# An antibody Fv against NrdH-redoxin

The target was NrdH-redoxin from Actinomycetes: MTLIRKPGCHLCDDAGAVVERVCAEVGAAWEERDITQDEELHRTYWEQIPVVLVDGVQHTFWRVDPDRLRRALTG

The starting design was an antibody Fv: VH: QVQLVQSGSEVKKPGASVTVSCKASGYTFTDNFMHWVRQAPGQGLEWIGWIHIDDGDTNYGQKFEDRVSMTRETSISTAYMELRSLRSDDTAVYYCLTRMIDGEYYEAYWGQGTLVTVSS VL: DIQMTQSPSTLSASVGDRVTITCRASQTIDDRLAWYQQKPGKAPNILIYKASNLANGVPARFSGGGSGTEFTLTISGLQPDDFATYYCQQYYNTTLTFGQGTKVEIK

Backbone model:
């Protein structure tokens, strides 16, 4: 699971809190990617951040529903 | 329904500044970006820049970088664009624009436009 | 900046005609191209996104094609309501760039 974000983003902090909690609950690994450190990520996701990818496929953007994410990770 | 309502027309002299406001409703204002676009009489559309409402981050077109400031007041769901050091060729209709885009979806919502006239 | 060049600048046509407008990008933009329609005194309306996807509520006589650097908007069976100015717009990167516009006029 990947959380795509930028520094200083309040929505990204909120999304990160949900992702951290759900991934810990189900035992899933996850990582953050900072769009300011990768030109391709910046170009692709800048207007949608934060973005959650599950197995490289976009799961959601802006806000994360913990039940929907849990189902995508266990399902 | 998404609605963007802009401030009224302005008449300015060269060298002055103008601020156009854009009040948003029908969506969570802080989720998205606001773009500003202008159109001089009889001319095409020209992108000015955007502001990320959540954190105030901005990106301006190179032509405008040293004369434009974009801000927002989240408590009243309003974005602002200030253009300084006005010239007669800044006479245009100014639009605010928000987009909701992902890989399978594209919605674009425009304000009604604000005419700014710069004349001696 | 990515430059967008439209052709033609003006096009005269009759009701029922098939018209094609071309948009060229100065570098690849993959399929990140939108087409807008604008009537005098009104804000633009989205027609096509992702080069070929019809926006909600847009009549089926509009179609988009192309990818990379060359794109087209086609109107099959031009209607009176279609006399307007059309703009392509790239959204490949963090800036937005419009073509200069194509005015479609009644012959």
């Amino acid at each position: 699971m990947t959380l795509i974000r930028k520094p200083g983003c309040h929505l990204c902090d909120d999304a990160g809190a949900v992702v951290e909690r759900v991934c810990a609950e189900v035992g899933a690994a996850w990582e953050e990617r900072d769009i300011t450190q990768d030109e391709e990520l910046h170009r692709t996701y800048w207007e949608q951040i934060p973005v959650v990818l599950v197995d490289g496929v976009q799961h959601t953007f802006w806000r994360v529903d913990p039940d929907r994410l849990r189902r995508a990770l266990t399902g | 329904q998404v609605q963007l309502v802009q401030s009224g027309s302005e008449v300015k002299k060269p060298g002055a500044s103008v601020t156009v406001s854009c009040k948003a409703s029908g969506y969570t204002f802080t989720d998205n970006f606001m773009h500003w676009v202008r159109q001089a009489p009889g001319q095409g559309l020209e992108w000015i820049g955007w502001i990320h409402i959540d954190d105030g981050d901005t990106n301006y077109g190179q032509k405008f970088e040293d004369r434009v400031s974009m801000t927002r007041e989240t408590s009243i769901s309003t974005a602002y664009m200030e253009l300084r050091s006005l010239r007669s060729d800044d006479t245009a209709v100014y639009y605010c624009l928000t987009r909701m885009i992902d890989g399978e979806y594209y919605e674009a919502y425009w304000g009604q436009g604000t005419l700014v006239t710069v004349s001696s | 900046d990515i430059q967008m060049t439209q052709s033609p600048s003006t096009l005269s046509a009759s009701v029922g005609d098939r018209v094609t407008i071309t948009c060229r990008a100065s570098q690849t933009i993959d399929d990140r191209l939108a087409w807008y329609q604008q009537k005098p005194g009104k804000a633009p309306n989205i027609l096509i996104y992702k080069a070929s996807n019809l926006a909600n509520g847009v009549p089926a006589r509009f179609s988009g094609g192309g990818s990379g650097t060359e794109f087209t908007l086609t109107i099959s069976g031009l209607q009176p309501d279609d006399f307007a100015t059309y703009y392509c717009q790239q959204y490949y990167n963090t800036t937005l760039t419009f073509g200069q516009g194509t005015k479609v006029e009644i012959k």

The site took in the target's K6 loop and adjoining H10 and L11, the stretch from H42 to I49, and F61, W62 and R63. Binder residues carry VH or VL here, numbered sequentially along each chain, and residues without a prefix belong to the target. All structures and binding effects came from computation, and none was measured. Each candidate was made from the best design so far, the incumbent, and compared with it.

## The H42–R43 helix and the W46 loop

The first candidate, VL R32→Y/T94→D, scored above the starting design. VL R32 had made no lasting contact, whereas the tyrosine packed against R43. An aromatic ring can cradle an arginine, and this edit also removed a positive charge near one. VL T94 had rested on W46, and the aspartate kept that contact while reaching H42. Elsewhere, VH R99 gained packing on E47, and the backbone of VL Y92 formed a hydrogen bond to R43. Either edit may have supplied the gain, and both passed into the new incumbent.

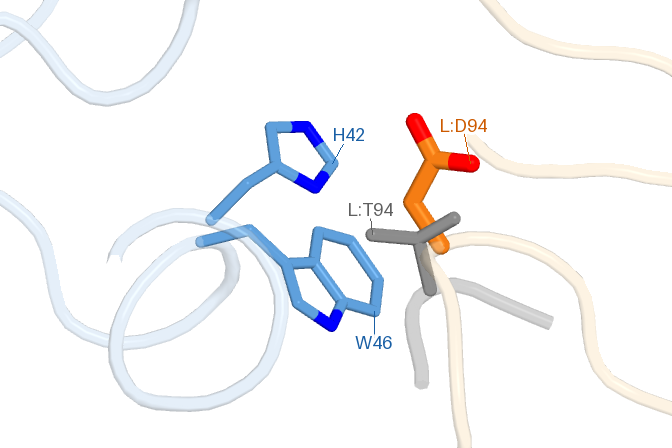
VL T94→D beside target H42 and W46, with the old side chain gray, the new one orange and target residues blue. The close-ups each come from a single predicted structure, whose polar contacts are dashed; the text follows the consensus of the predictions, so the two can differ.

VH T28→G/I101→Q scored far below the incumbent, and no reliable complex was predicted. VH T28 had only grazed R63, while VH I101 had hydrogen-bonded to Q48 through its backbone. Glutamine could make the same bond, so the contacts offered little explanation. Losing the branched side chains may have loosened the binding loops.

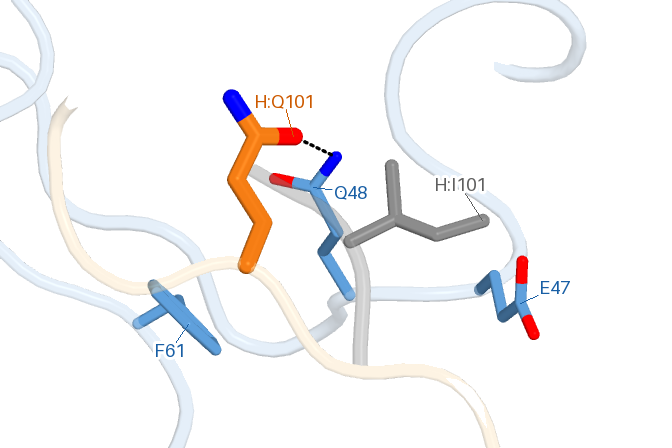
VH I101→Q with target E47, Q48 and F61.

With VH F33→Y/VL D94→T, the candidate fell far below the incumbent and had no dependable placement. VH F33 had lain against W46 and E47, and VL D94 against H42 and W46. Since threonine had been tolerated at VL 94 in the starting design, suspicion fell more on the tyrosine, whose hydroxyl may have lacked room or a partner.

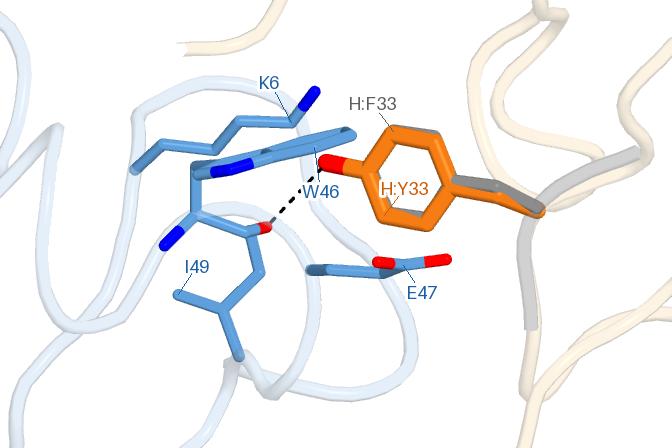
VH F33→Y with target K6, W46, E47 and I49.

VH F33→Y/D55→W/VL Y92→I also scored far below, with its position on the target unresolved. Besides repeating the tyrosine edit, it replaced VH D55, a salt-bridge partner of K6, with a bulky neutral ring. It also removed the VL Y92 side chain, which had packed on R43 and hydrogen-bonded to it. Any of these changes could have contributed.

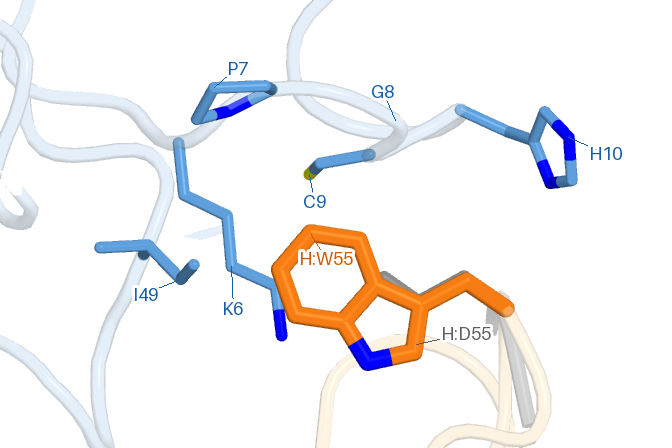
VH D55→W, laid onto the earlier design's pose, with target K6, P7, G8, C9, H10 and I49.

## The F61–W62 patch and the K6 loop

VH D57→E/M100→Y/Y105→E scored above the incumbent. VH M100 had merely brushed W62, but the tyrosine packed against both F61 and W62, giving these aromatic residues a broad ring to lean on. VH E57 preserved the salt bridge that the shorter aspartate had made with K6. VH 105 had no persistent contact before or after. The new packing was the likeliest source of the gain, although it was not tested alone, and all three edits were carried forward.

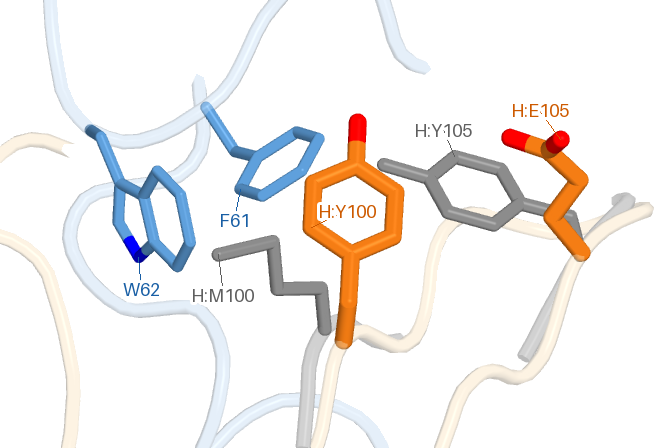
VH M100→Y/Y105→E with target F61 and W62.

The candidate bearing VH D54→G/VL Y32→M came in far below the incumbent and yielded no trustworthy pose. VH D54 had packed against H10 and L11 and hydrogen-bonded to their backbone. A short carboxylate is well suited to accepting bonds from backbone amides, and glycine has no side chain to do so. The methionine, meanwhile, took away the ring that had rested on R43.

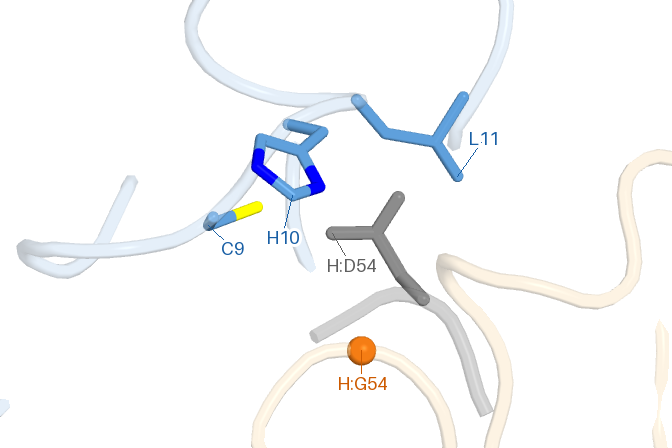
VH D54→G with target C9, H10 and L11.

VH D31→W/D55→V scored far below, and its binding mode was uncertain. VH D31 had formed a salt bridge with R63, packed on W62 and bonded to it through the binder's backbone. VH D55 had paired with K6. Both replacements were hydrophobic and uncharged, so the loss plausibly came from depriving these basic target residues of acidic partners.

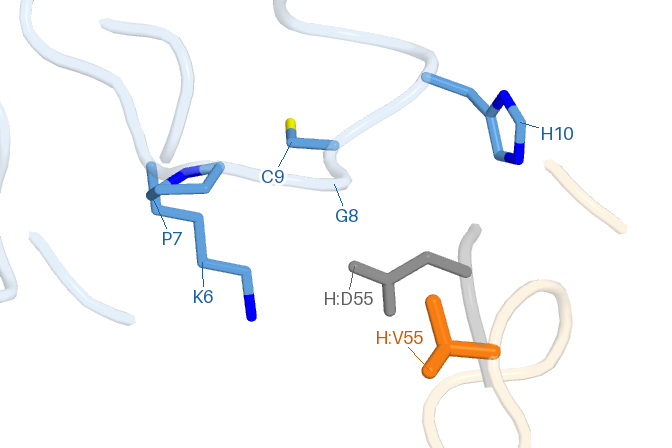
VH D55→V with target K6, P7, G8, C9 and H10.

For VH T30→L/H52→I/D54→S, the score was far below the incumbent's, and no convincing complex emerged. VH T30 had only skimmed L11 and R63. VH H52, however, had packed on K6 and I49 and hydrogen-bonded to K6, a bond that an isoleucine side chain cannot make. Serine at VH 54 was still polar, but shorter and uncharged, and may have been a poor match for the backbone of H10 and L11.

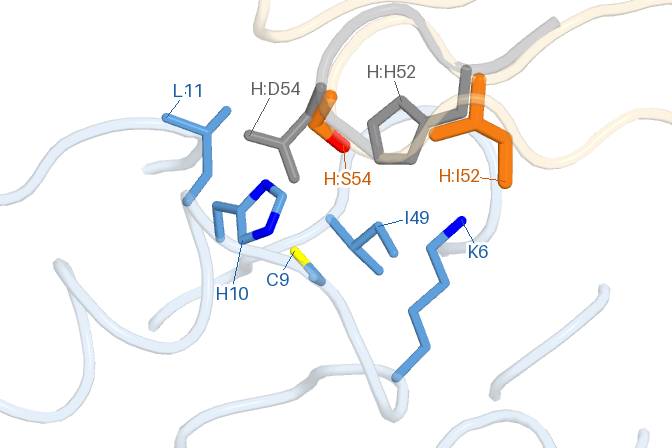
VH H52→I/D54→S, laid onto the earlier design's pose, with target K6, C9, H10, L11 and I49.

## The surface around W46 and W62

VH F33→W/W50→M/VL Y92→Q scored far below the incumbent, without a credible placement. VH F33 and VH W50 had both packed on W46, and VL Y92 had held R43. The candidate enlarged the first ring and exchanged the others for flexible chains. Reshaping so much aromatic surface at once may have spoiled the fit, but no single edit could be blamed.

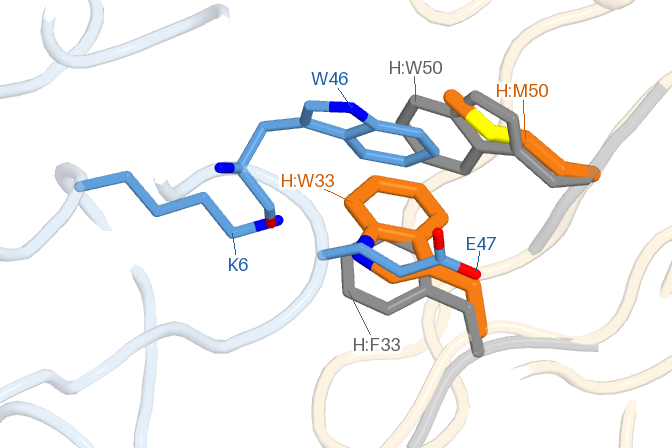
VH F33→W/W50→M, laid onto the earlier design's pose, with target K6, W46 and E47.

VH N32→R/D54→E/VL Y32→P likewise landed far below, and the prediction settled on no firm pose. The compact VH N32, which had packed on W62, became long and positively charged. Glutamate preserved the charge at VH 54 but may have overshot the backbone of H10 and L11. Proline removed the VL Y32 ring from R43 and could have distorted its loop.

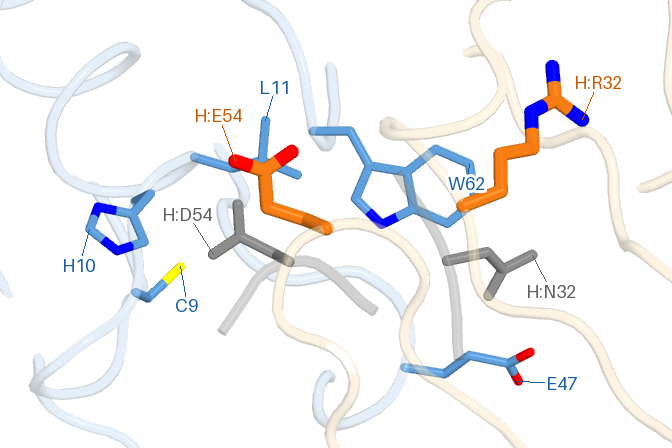
VH N32→R/D54→E with target C9, H10, L11, E47 and W62.

VH F33→W/E104→D scored above the incumbent. The tryptophan kept the phenylalanine's contacts with W46 and E47 and extended to I49, while VH 104 made no sustained contact in either form. The larger ring probably filled this hydrophobic region better, though an indirect effect of the aspartate remained possible. The result suggested that the earlier tryptophan candidate had suffered from its accompanying edits, and that bulk alone did not explain the tyrosine candidates. Both edits joined the incumbent.

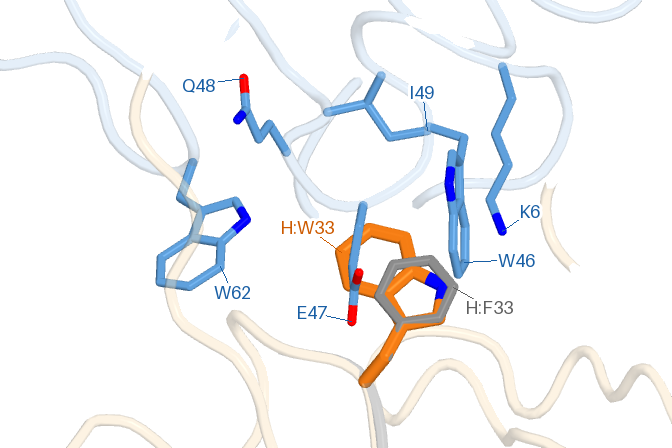
VH F33→W with target K6, W46, E47, Q48, I49 and W62.

VL Y92→I/D94→S scored below the incumbent. The isoleucine still packed on R43, but both the side-chain and backbone hydrogen bonds made by VL Y92 disappeared. The serine stayed against W46 and traded the aspartate's packing on H42 for a hydrogen bond. That new bond apparently did not make up for the losses, which suggested that R43 was better served by a polar aromatic than by hydrocarbon alone.

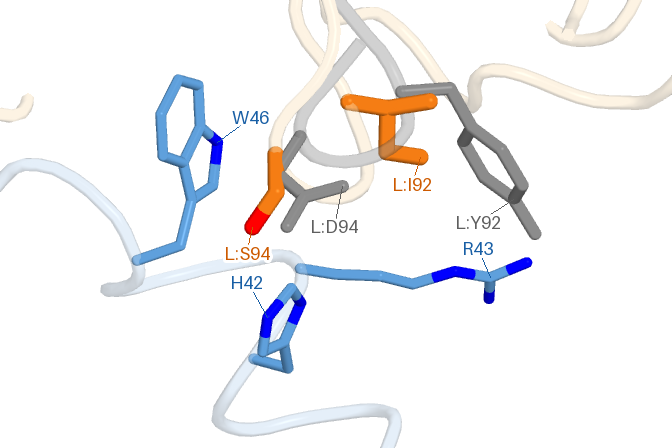
VL Y92→I/D94→S with target H42, R43 and W46.

## E47, Q48 and their surroundings

VH N32→L/R99→K/I101→S scored far below the incumbent, and the complex could not be modelled with confidence. VH R99 had packed on E47 and formed a salt bridge with it. Lysine retained the charge but lacked arginine's flat, multi-donor tip. The other edits altered the VH N32 contact with W62 and the residue whose backbone bonded to Q48, so the cause remained open.

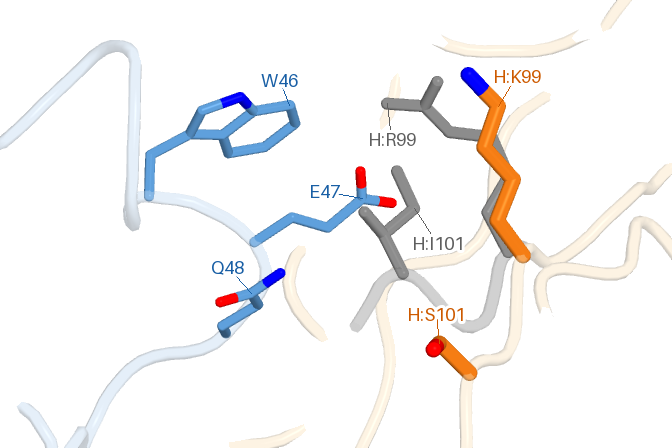
VH R99→K/I101→S, laid onto the earlier design's pose, with target W46, E47 and Q48.

The score of VH D55→S/VL N93→Q was far below the incumbent's, again with no secure pose. VL N93 had by then only a faint contact with W46, and its replacement was conservative, whereas serine could not reproduce the VH D55 salt bridge to K6. Large, branched and small polar replacements at VH 55 had now all appeared in candidates that scored far below. Lost charge was a plausible common cause, although each came with other edits.

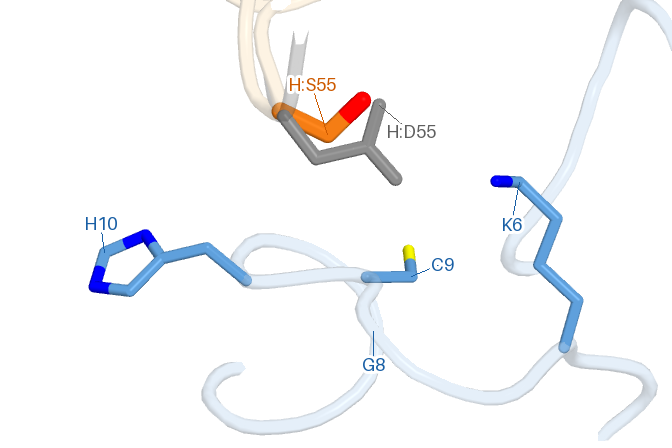
VH D55→S with target K6, G8, C9 and H10.

VH W33→K/D102→G dropped far below the incumbent and left the binder's placement in doubt. VH W33 had covered W46, E47 and I49. A lysine might in principle pair with E47, but it could hardly replace that broad ring. Glycine also removed the VH D102 side chain from F61 and may have made the loop more mobile.

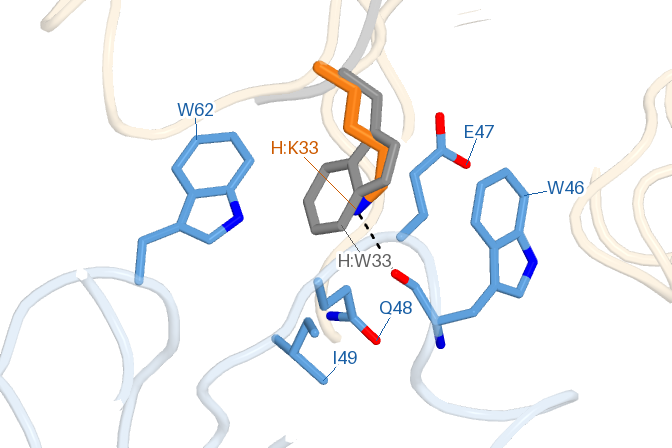
VH W33→K with target W46, E47, Q48, I49 and W62.

## What the target wants from a binder

The best design carried VH F33→W/D57→E/M100→Y/E104→D/Y105→E and VL R32→Y/T94→D. It scored far above the starting design, and its interface was predicted with confidence.

Its sequence was: VH: QVQLVQSGSEVKKPGASVTVSCKASGYTFTDNWMHWVRQAPGQGLEWIGWIHIDDGETNYGQKFEDRVSMTRETSISTAYMELRSLRSDDTAVYYCLTRYIDGDEYEAYWGQGTLVTVSS VL: DIQMTQSPSTLSASVGDRVTITCRASQTIDDYLAWYQQKPGKAPNILIYKASNLANGVPARFSGGGSGTEFTLTISGLQPDDFATYYCQQYYNDTLTFGQGTKVEIK

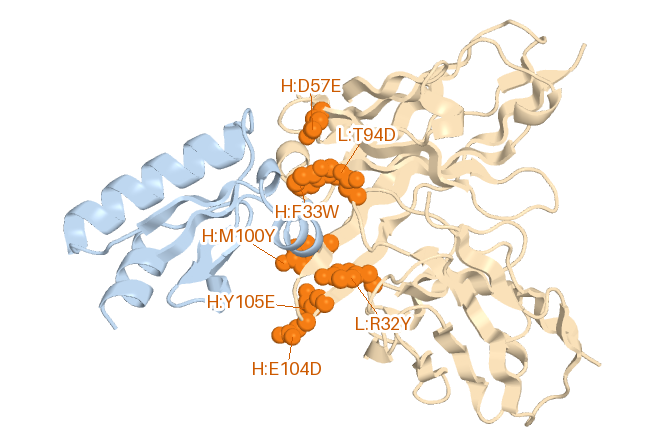
The whole final complex, with the target pale blue, the binder pale orange and side chains that differ from the start as orange spheres.

The predictions favored aromatic side chains over the target's packing surfaces: VH W33 against W46, E47 and I49, VH W50 against W46, and VH Y100 against F61 and W62. R43 suited VL Y32 together with the hydrogen-bonding VL Y92, and VL D94 lay against H42 and W46.

Around these, the predictions favored retaining matched charges and hydrogen bonds. K6 took VH D55, VH H52 and an acid at VH 57, while R63 took VH D31 and VH T30. E47 paired with VH R99 and VH H35. The backbone of H10 and L11 suited the short acid VH D54, and Q48 bonded to the backbone of VH I101.

The changes to avoid were neutralizing the acids facing K6 and R63, altering VH D54, placing tyrosine or lysine at VH 33, and exchanging interface rings for flexible or aliphatic chains. Because every candidate combined edits, these preferences were inferences, and any gain in affinity remained a prediction.